Scientist: What surface does this 65-residue minibinder cover on its target, a PIN domain-containing protein from Cytophagales?

The target: MNLVVDTNIVFSAILNTNSRIANILTKPDSGLIFHAPTYLLSELVEHRQKLKKALKLSTSEILELTHLVTHRIHFIEEEQVSSQNWITADQLTAAVDSDDIAFVALALELKCALWTGDKKLQREISDIEILSTNLLEGMIKS

The starting binder: MRYTEEELHKYAQKFHERFPGLTKEEAEVLFIGGFRAFREETGSRMRPRHFYGYLVNVMEKYLAQ

Here is the predicted structure of the unmutated complex.
Amino acid sequence: MNLVVDTNIVFSAILNTNSRIANILTKPDSGLIFHAPTYLLSELVEHRQKLKKALKLSTSEILELTHLVTHRIHFIEEEQVSSQNWITADQLTAAVDSDDIAFVALALELKCALWTGDKKLQREISDIEILSTNLLEGMIKS
Amino acid sequence: MRYTEEELHKYAQKFHERFPGLTKEEAEVLFIGGFRAFREETGSRMRPRHFYGYLVNVMEKYLAQ
């Protein structure tokens, strides 16, 4: 099953590598194929100091932890998403955070669900399937 | 909105590298001018990196005709 993973899912896994989220991201043979826009990598760089302070880690430690959490994620370049899906995602995210544009665009392109804990996205966007961690776990355990 | 002039120039340069048949000036007019016009006309909140993905695909579709 293909999934797009949002920034906060990755941050949650970095902040707690024993979490349900971290276990799902790092478990081999889960039947899940993770995708993210390269925009997520930019977000990780922008928030690196915040993550370091929260975890009290060195630069090399946070980089290694980030790699552990993200090494199974397929990062998709912006030009691999069609112009129509960029326009549609831009329109769909008008009432939510514009930071979500890239994730919604990729989910439209891949015709797959977006894995997020953001309940506002779940309420406001119906053109793609939005999966919480609880819903995702229920699907893979059955 | 949440972009810098540095990001805008970075992606204008990346756009030129993608379409080397354009001069640097032509690529900058298309990308930077296009980005600013697109945001003004549509109210879009795209960052330069998002617009790069959009514009490359518009350009490729145009050239394939």

Colleague: Several helices and adjoining loops. The target offers nonpolar surface at Y39, W86 and I87, with acidic E78, E79 and D90 around it. Every structure and binding effect here is computed, not measured.

Scientist: After G53L+Y54N, does the binder hold the target more or less avidly?

Colleague: Far less avidly, the predictions suggest. In the binder's third helix, Y54 rests on target S83, W86 and I87, while G53 skims the surface. The variant has no reliable pose. Crowding by leucine or loss of the ring could be responsible.

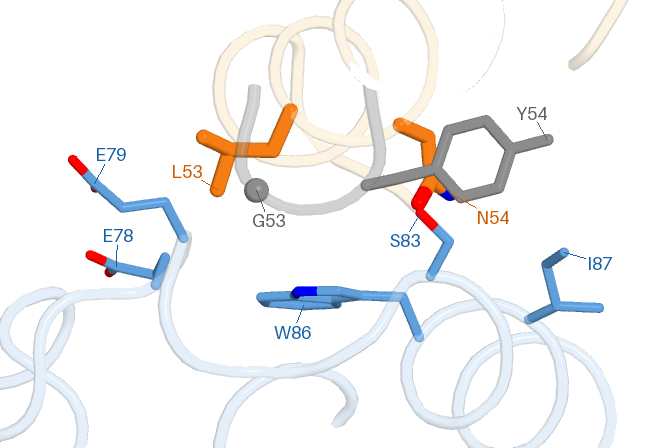
G53L+Y54N near target E79, W86 and I87, with old side chains gray, new ones orange and target residues blue. The close-ups each come from a single predicted structure, whose polar contacts are dashed; some don't hold up in repeat predictions, and the text doesn't count them.

Scientist: Would S44H make it bind any differently?

Colleague: Yes, more weakly, by prediction. The binder's loop serine hydrogen-bonds to target D90, which histidine only grazes. Contacts shift elsewhere too, but the small hydroxyl probably suits this carboxylate better.

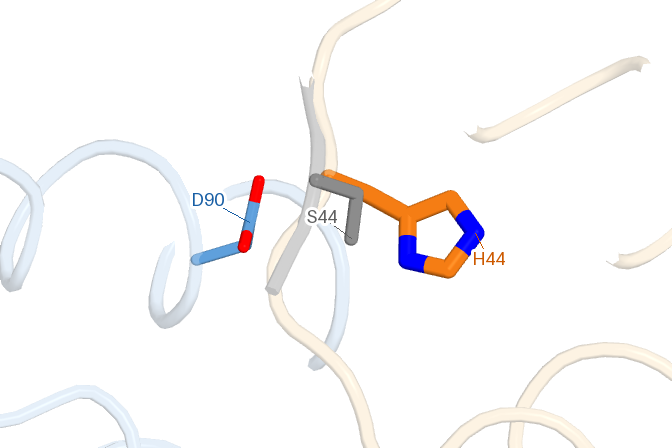
S44H beside target D90.

Scientist: What is the net effect of R49V+G53R+Y54M?

Colleague: A large predicted loss, with no dependable pose. All three sit in the binder's third helix. Valine cannot reproduce R49's hydrogen bond to target S42 or salt bridge to E78, arginine fills glycine's gap, and the tyrosine ring goes. Their effects can't be separated.

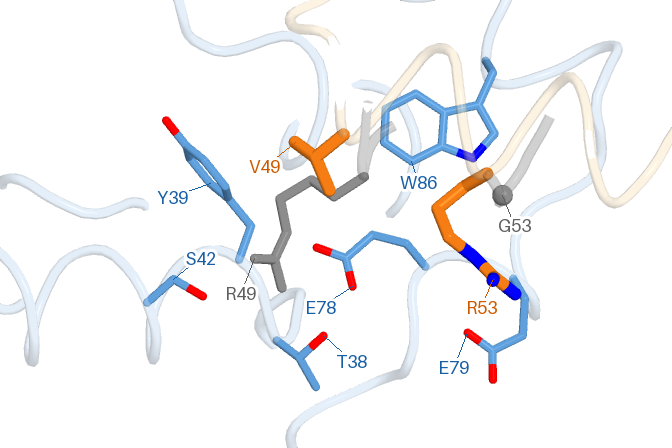
R49V and G53R near target Y39, S42, E78 and W86.

Scientist: How does R49Q affect binding strength?

Colleague: Predicted strength increases greatly, making this the working design. Glutamine keeps the contacts with target Y39 and S42, and trades the E78 salt bridge for a hydrogen bond and packing. Binder R47 and H50 also engage target Y39. A shorter, neutral side chain apparently fits better, despite the acid nearby.

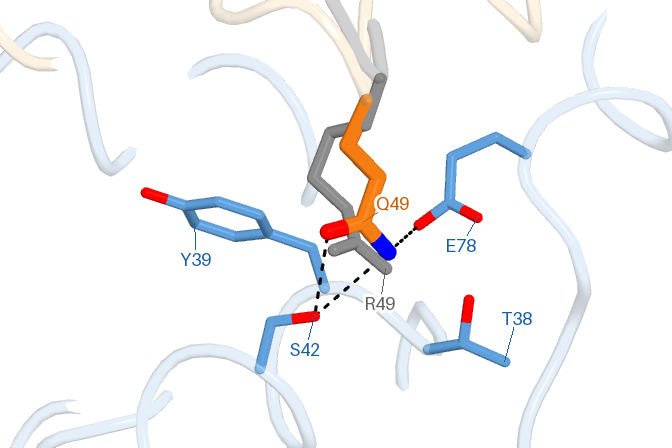
R49Q among target Y39, S42 and E78.

Scientist: Is the interaction likely to be reinforced by M46L+R47K?

Colleague: No, the model has it undermined. In the binder's loop, leucine gives up methionine's contact with target W86 and touches I101 instead. Lysine keeps arginine's hold on target Y39 but switches its salt bridge from target E46 to D99. I suspect the lost tryptophan packing, though neither change is isolated.

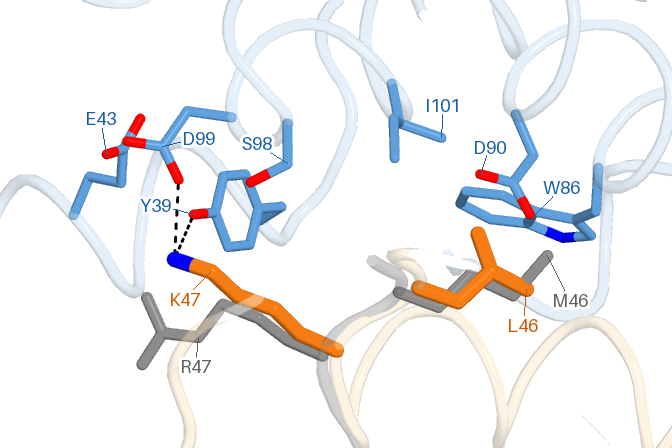
M46L+R47K near target Y39, W86, D99 and I101.

Scientist: Is R2Q+M46L+Y54A a stronger binder, a weaker one, or no different?

Colleague: Much weaker, as computed. Near the binder's N-terminus, glutamine drops R2's salt bridges to target D97 and D99. Leucine again leaves target W86, and alanine cannot reach I87 as tyrosine does. Any of these could contribute.

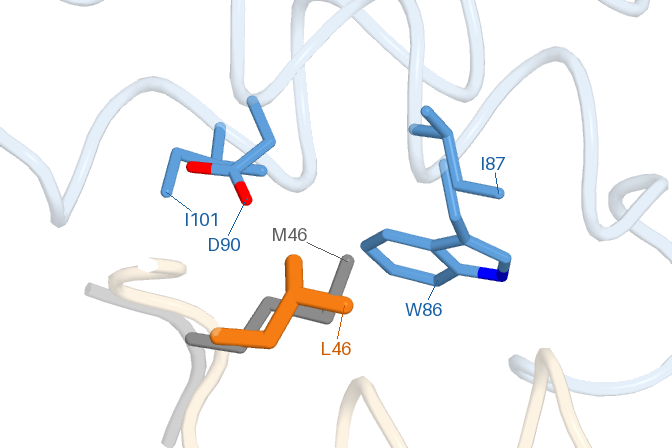
M46L near target W86, D90 and I101.

Scientist: After Y54R alone, is binding more or less avid?

Colleague: Far less avid, in the model. Arginine still lies against target S83, W86 and I87, even adding a hydrogen bond to S83, while binder N57 loses its bond to the target's V81 backbone. Presumably a flexible, charged chain replaces an aromatic ring poorly on this largely nonpolar patch.

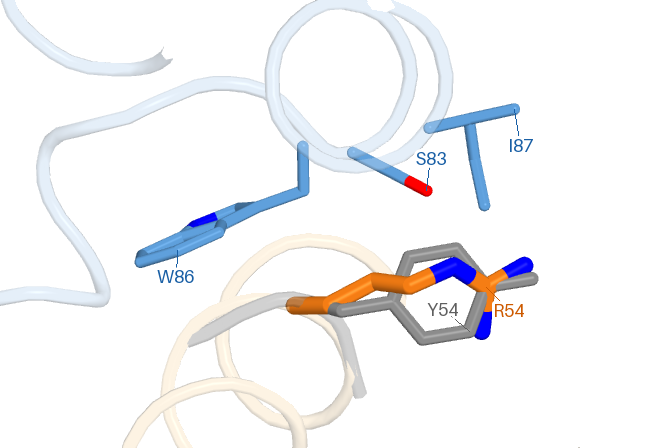
Y54R against target S83, W86 and I87.

Scientist: Would S44N+R45G+V56Q bind differently from the working design?

Colleague: Yes, it is expected to bind far more weakly, and no convincing pose emerges. In the working design, binder S44 bonds to target D90, R45 to the backbone of target A94 and V96, and helical V56 rests on target E79. Losing the arginine may loosen the loop, but three contacts are disturbed together.

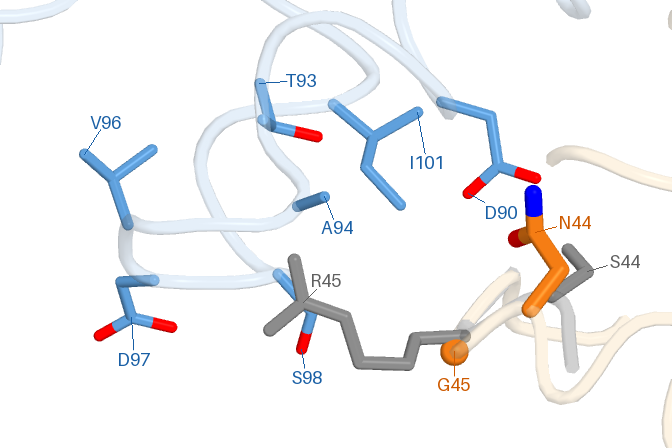
S44N and R45G, laid onto the earlier design's pose, near target D90, A94 and V96.

Scientist: What is the net effect of R47K+H50M+K61E?

Colleague: A predicted gain, so all three enter the working design. In the third helix, methionine keeps histidine's contacts with target Y39 and W86 and extends to D99, I101 and A102, plausibly filling a mostly nonpolar recess. Binder K47 again pairs with target D99, and E61 hydrogen-bonds to target S83, where lysine had no lasting partner. The credit can't be divided.

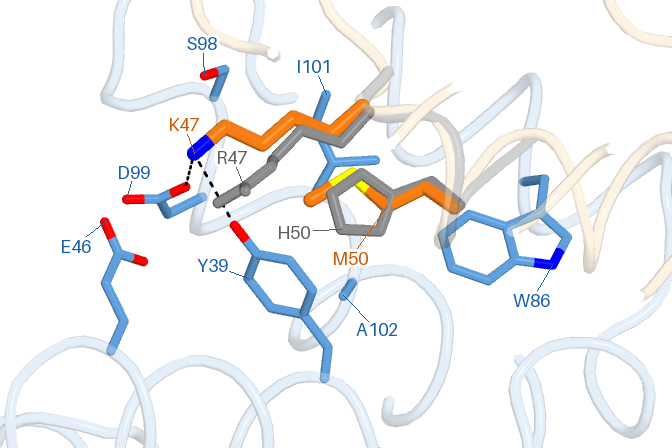
R47K and H50M among target Y39, W86, D99, I101 and A102.

Scientist: What impact does F38H+R45I have?

Colleague: Computed binding strength falls sharply. Histidine in the binder's second helix only brushes target I87, where phenylalanine packs. Isoleucine touches target S98 and I101 but cannot supply arginine's hydrogen bonds to the backbone of T93, A94 and V96, which looks like the main cost.

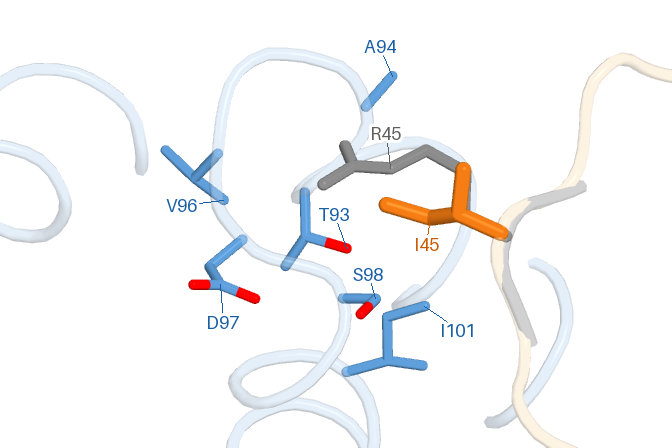
R45I beside target T93, A94, V96, S98 and I101.

Scientist: Is M50I+V56P likely to reinforce the interaction?

Colleague: No, it is predicted to undermine it severely, leaving no trustworthy pose. Branched isoleucine may not follow methionine between target Y39 and I101. Proline, replacing the valine on target E79, could distort the binder's third helix.

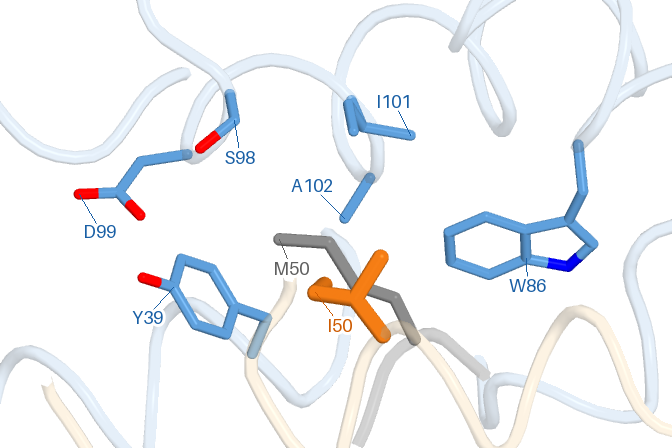
M50I near target Y39, W86 and I101.

Scientist: Where does M46K fall: stronger, weaker or unchanged?

Colleague: Much weaker, by prediction. Lysine keeps methionine's packing on target W86 and D90, adding a salt bridge to D90 and a hydrogen bond to W86's backbone, while binder F38 loses target I87. The contacts hardly explain so large a drop; partly burying a charge may cost more than those bonds repay.

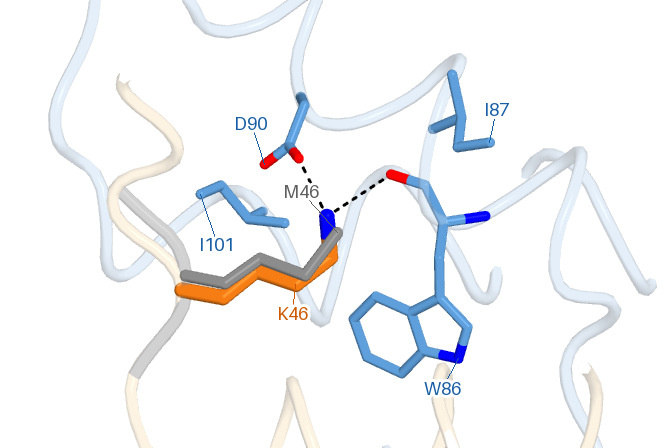
M46K near target W86, I87 and D90.

Scientist: After F38M+N57S, does it bind more or less avidly?

Colleague: More avidly, the model suggests, and both changes join the working design. Serine in the third helix preserves asparagine's bonds to the backbone of target E79 and V81. Methionine has only glancing contact with target I87. Binder R45 and E61 gain backbone hydrogen bonds involving target D90 and S83, while binder K14 loses its salt bridge to target E77. Perhaps the binder seats better, but neither change is isolated.

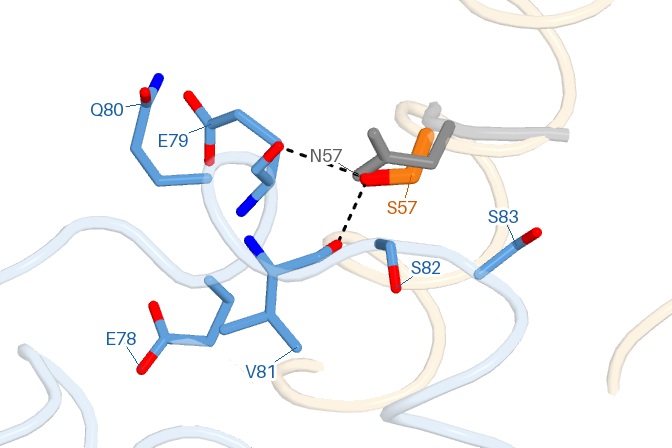
N57S beside target E79, V81, S82 and S83.

Scientist: Would R18H+V58A bind any differently?

Colleague: Essentially no differently, as modelled, so the working design stays. Histidine in the first helix just grazes target E79, where arginine had no steady contact. In the third helix, alanine skims target S83 as valine does. Both positions look peripheral.

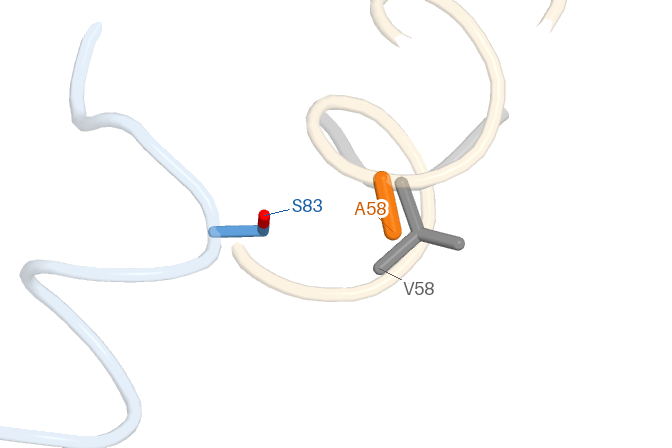
V58A beside target S83.

Scientist: What is the net effect of R18Y+M50W+G53E?

Colleague: A large predicted loss, without a credible pose. Binder position 18 has little contact, so I suspect the others. Tryptophan may overfill methionine's space, and glutamate brings bulk and negative charge near target E78 and E79.

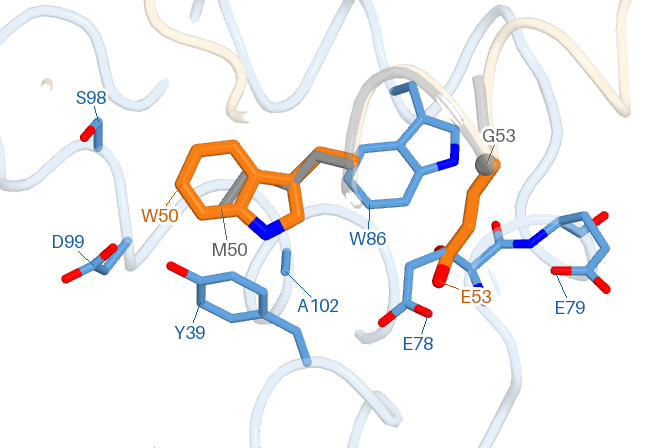
M50W and G53E, laid onto the earlier design's pose, near target Y39, E78, E79 and W86.

Scientist: How does Y11K+R18K+Y52F affect binding strength?

Colleague: Predicted strength is about the same, so none is kept. In the binder's first helix, K11 loses tyrosine's faint contact with target S42, and K18 gains a salt bridge to target E79. In the third, F52 brushes E79 as tyrosine does. The new bridge may be too exposed to matter.

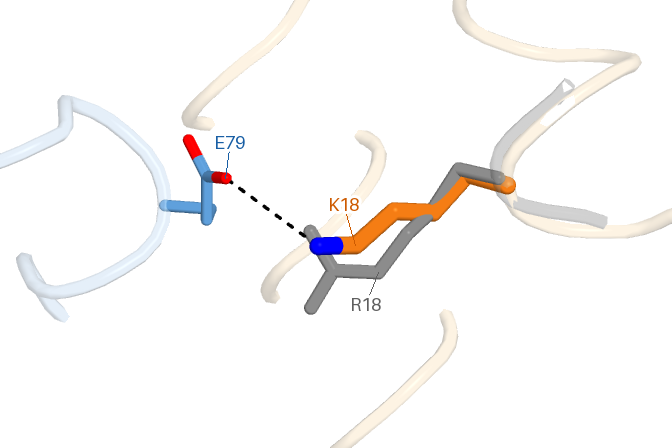
R18K beside target E79.

Scientist: Which design comes out best, then?

Colleague: The one carrying F38M+R47K+R49Q+H50M+N57S+K61E, predicted to bind far better than the start, with a confidently modelled interface.

Its sequence: MRYTEEELHKYAQKFHERFPGLTKEEAEVLFIGGFRAMREETGSRMKPQMFYGYLVSVMEEYLAQ

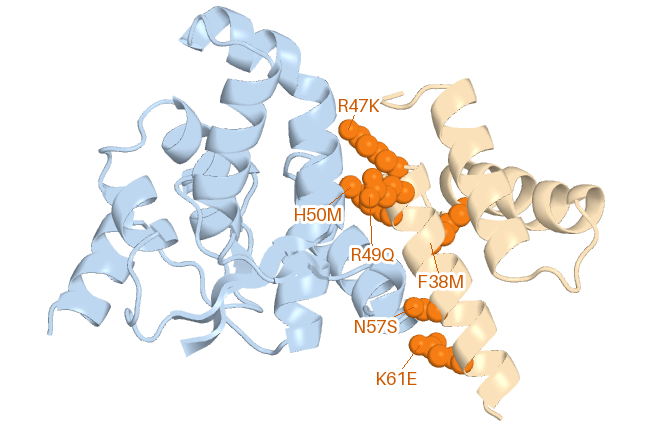
The final complex, with the target pale blue, the binder pale orange and side chains that differ from the start as orange spheres.

Scientist: What does this target want from a binder?

Colleague: The predictions favor uncharged packing around target W86, supplied by methionines at binder positions 46 and 50 and aromatic Y54. Polar contacts surround that core: binder S44 to target D90, R45 to the backbone of target T93, A94 and V96, and neutral Q49 to target S42 and E78. Binder K47, S57 and E61 add bonds to target D99, the E79 and V81 backbone, and S83, although each arrives with other changes.

The clearest things to avoid are positive charges at binder positions 46 and 54 and histidine at 44. Enlarging G53, replacing R45 or putting proline at 56 also looks risky, on evidence from combined changes only. An extra salt bridge to this acidic surface does not by itself promise better predicted binding.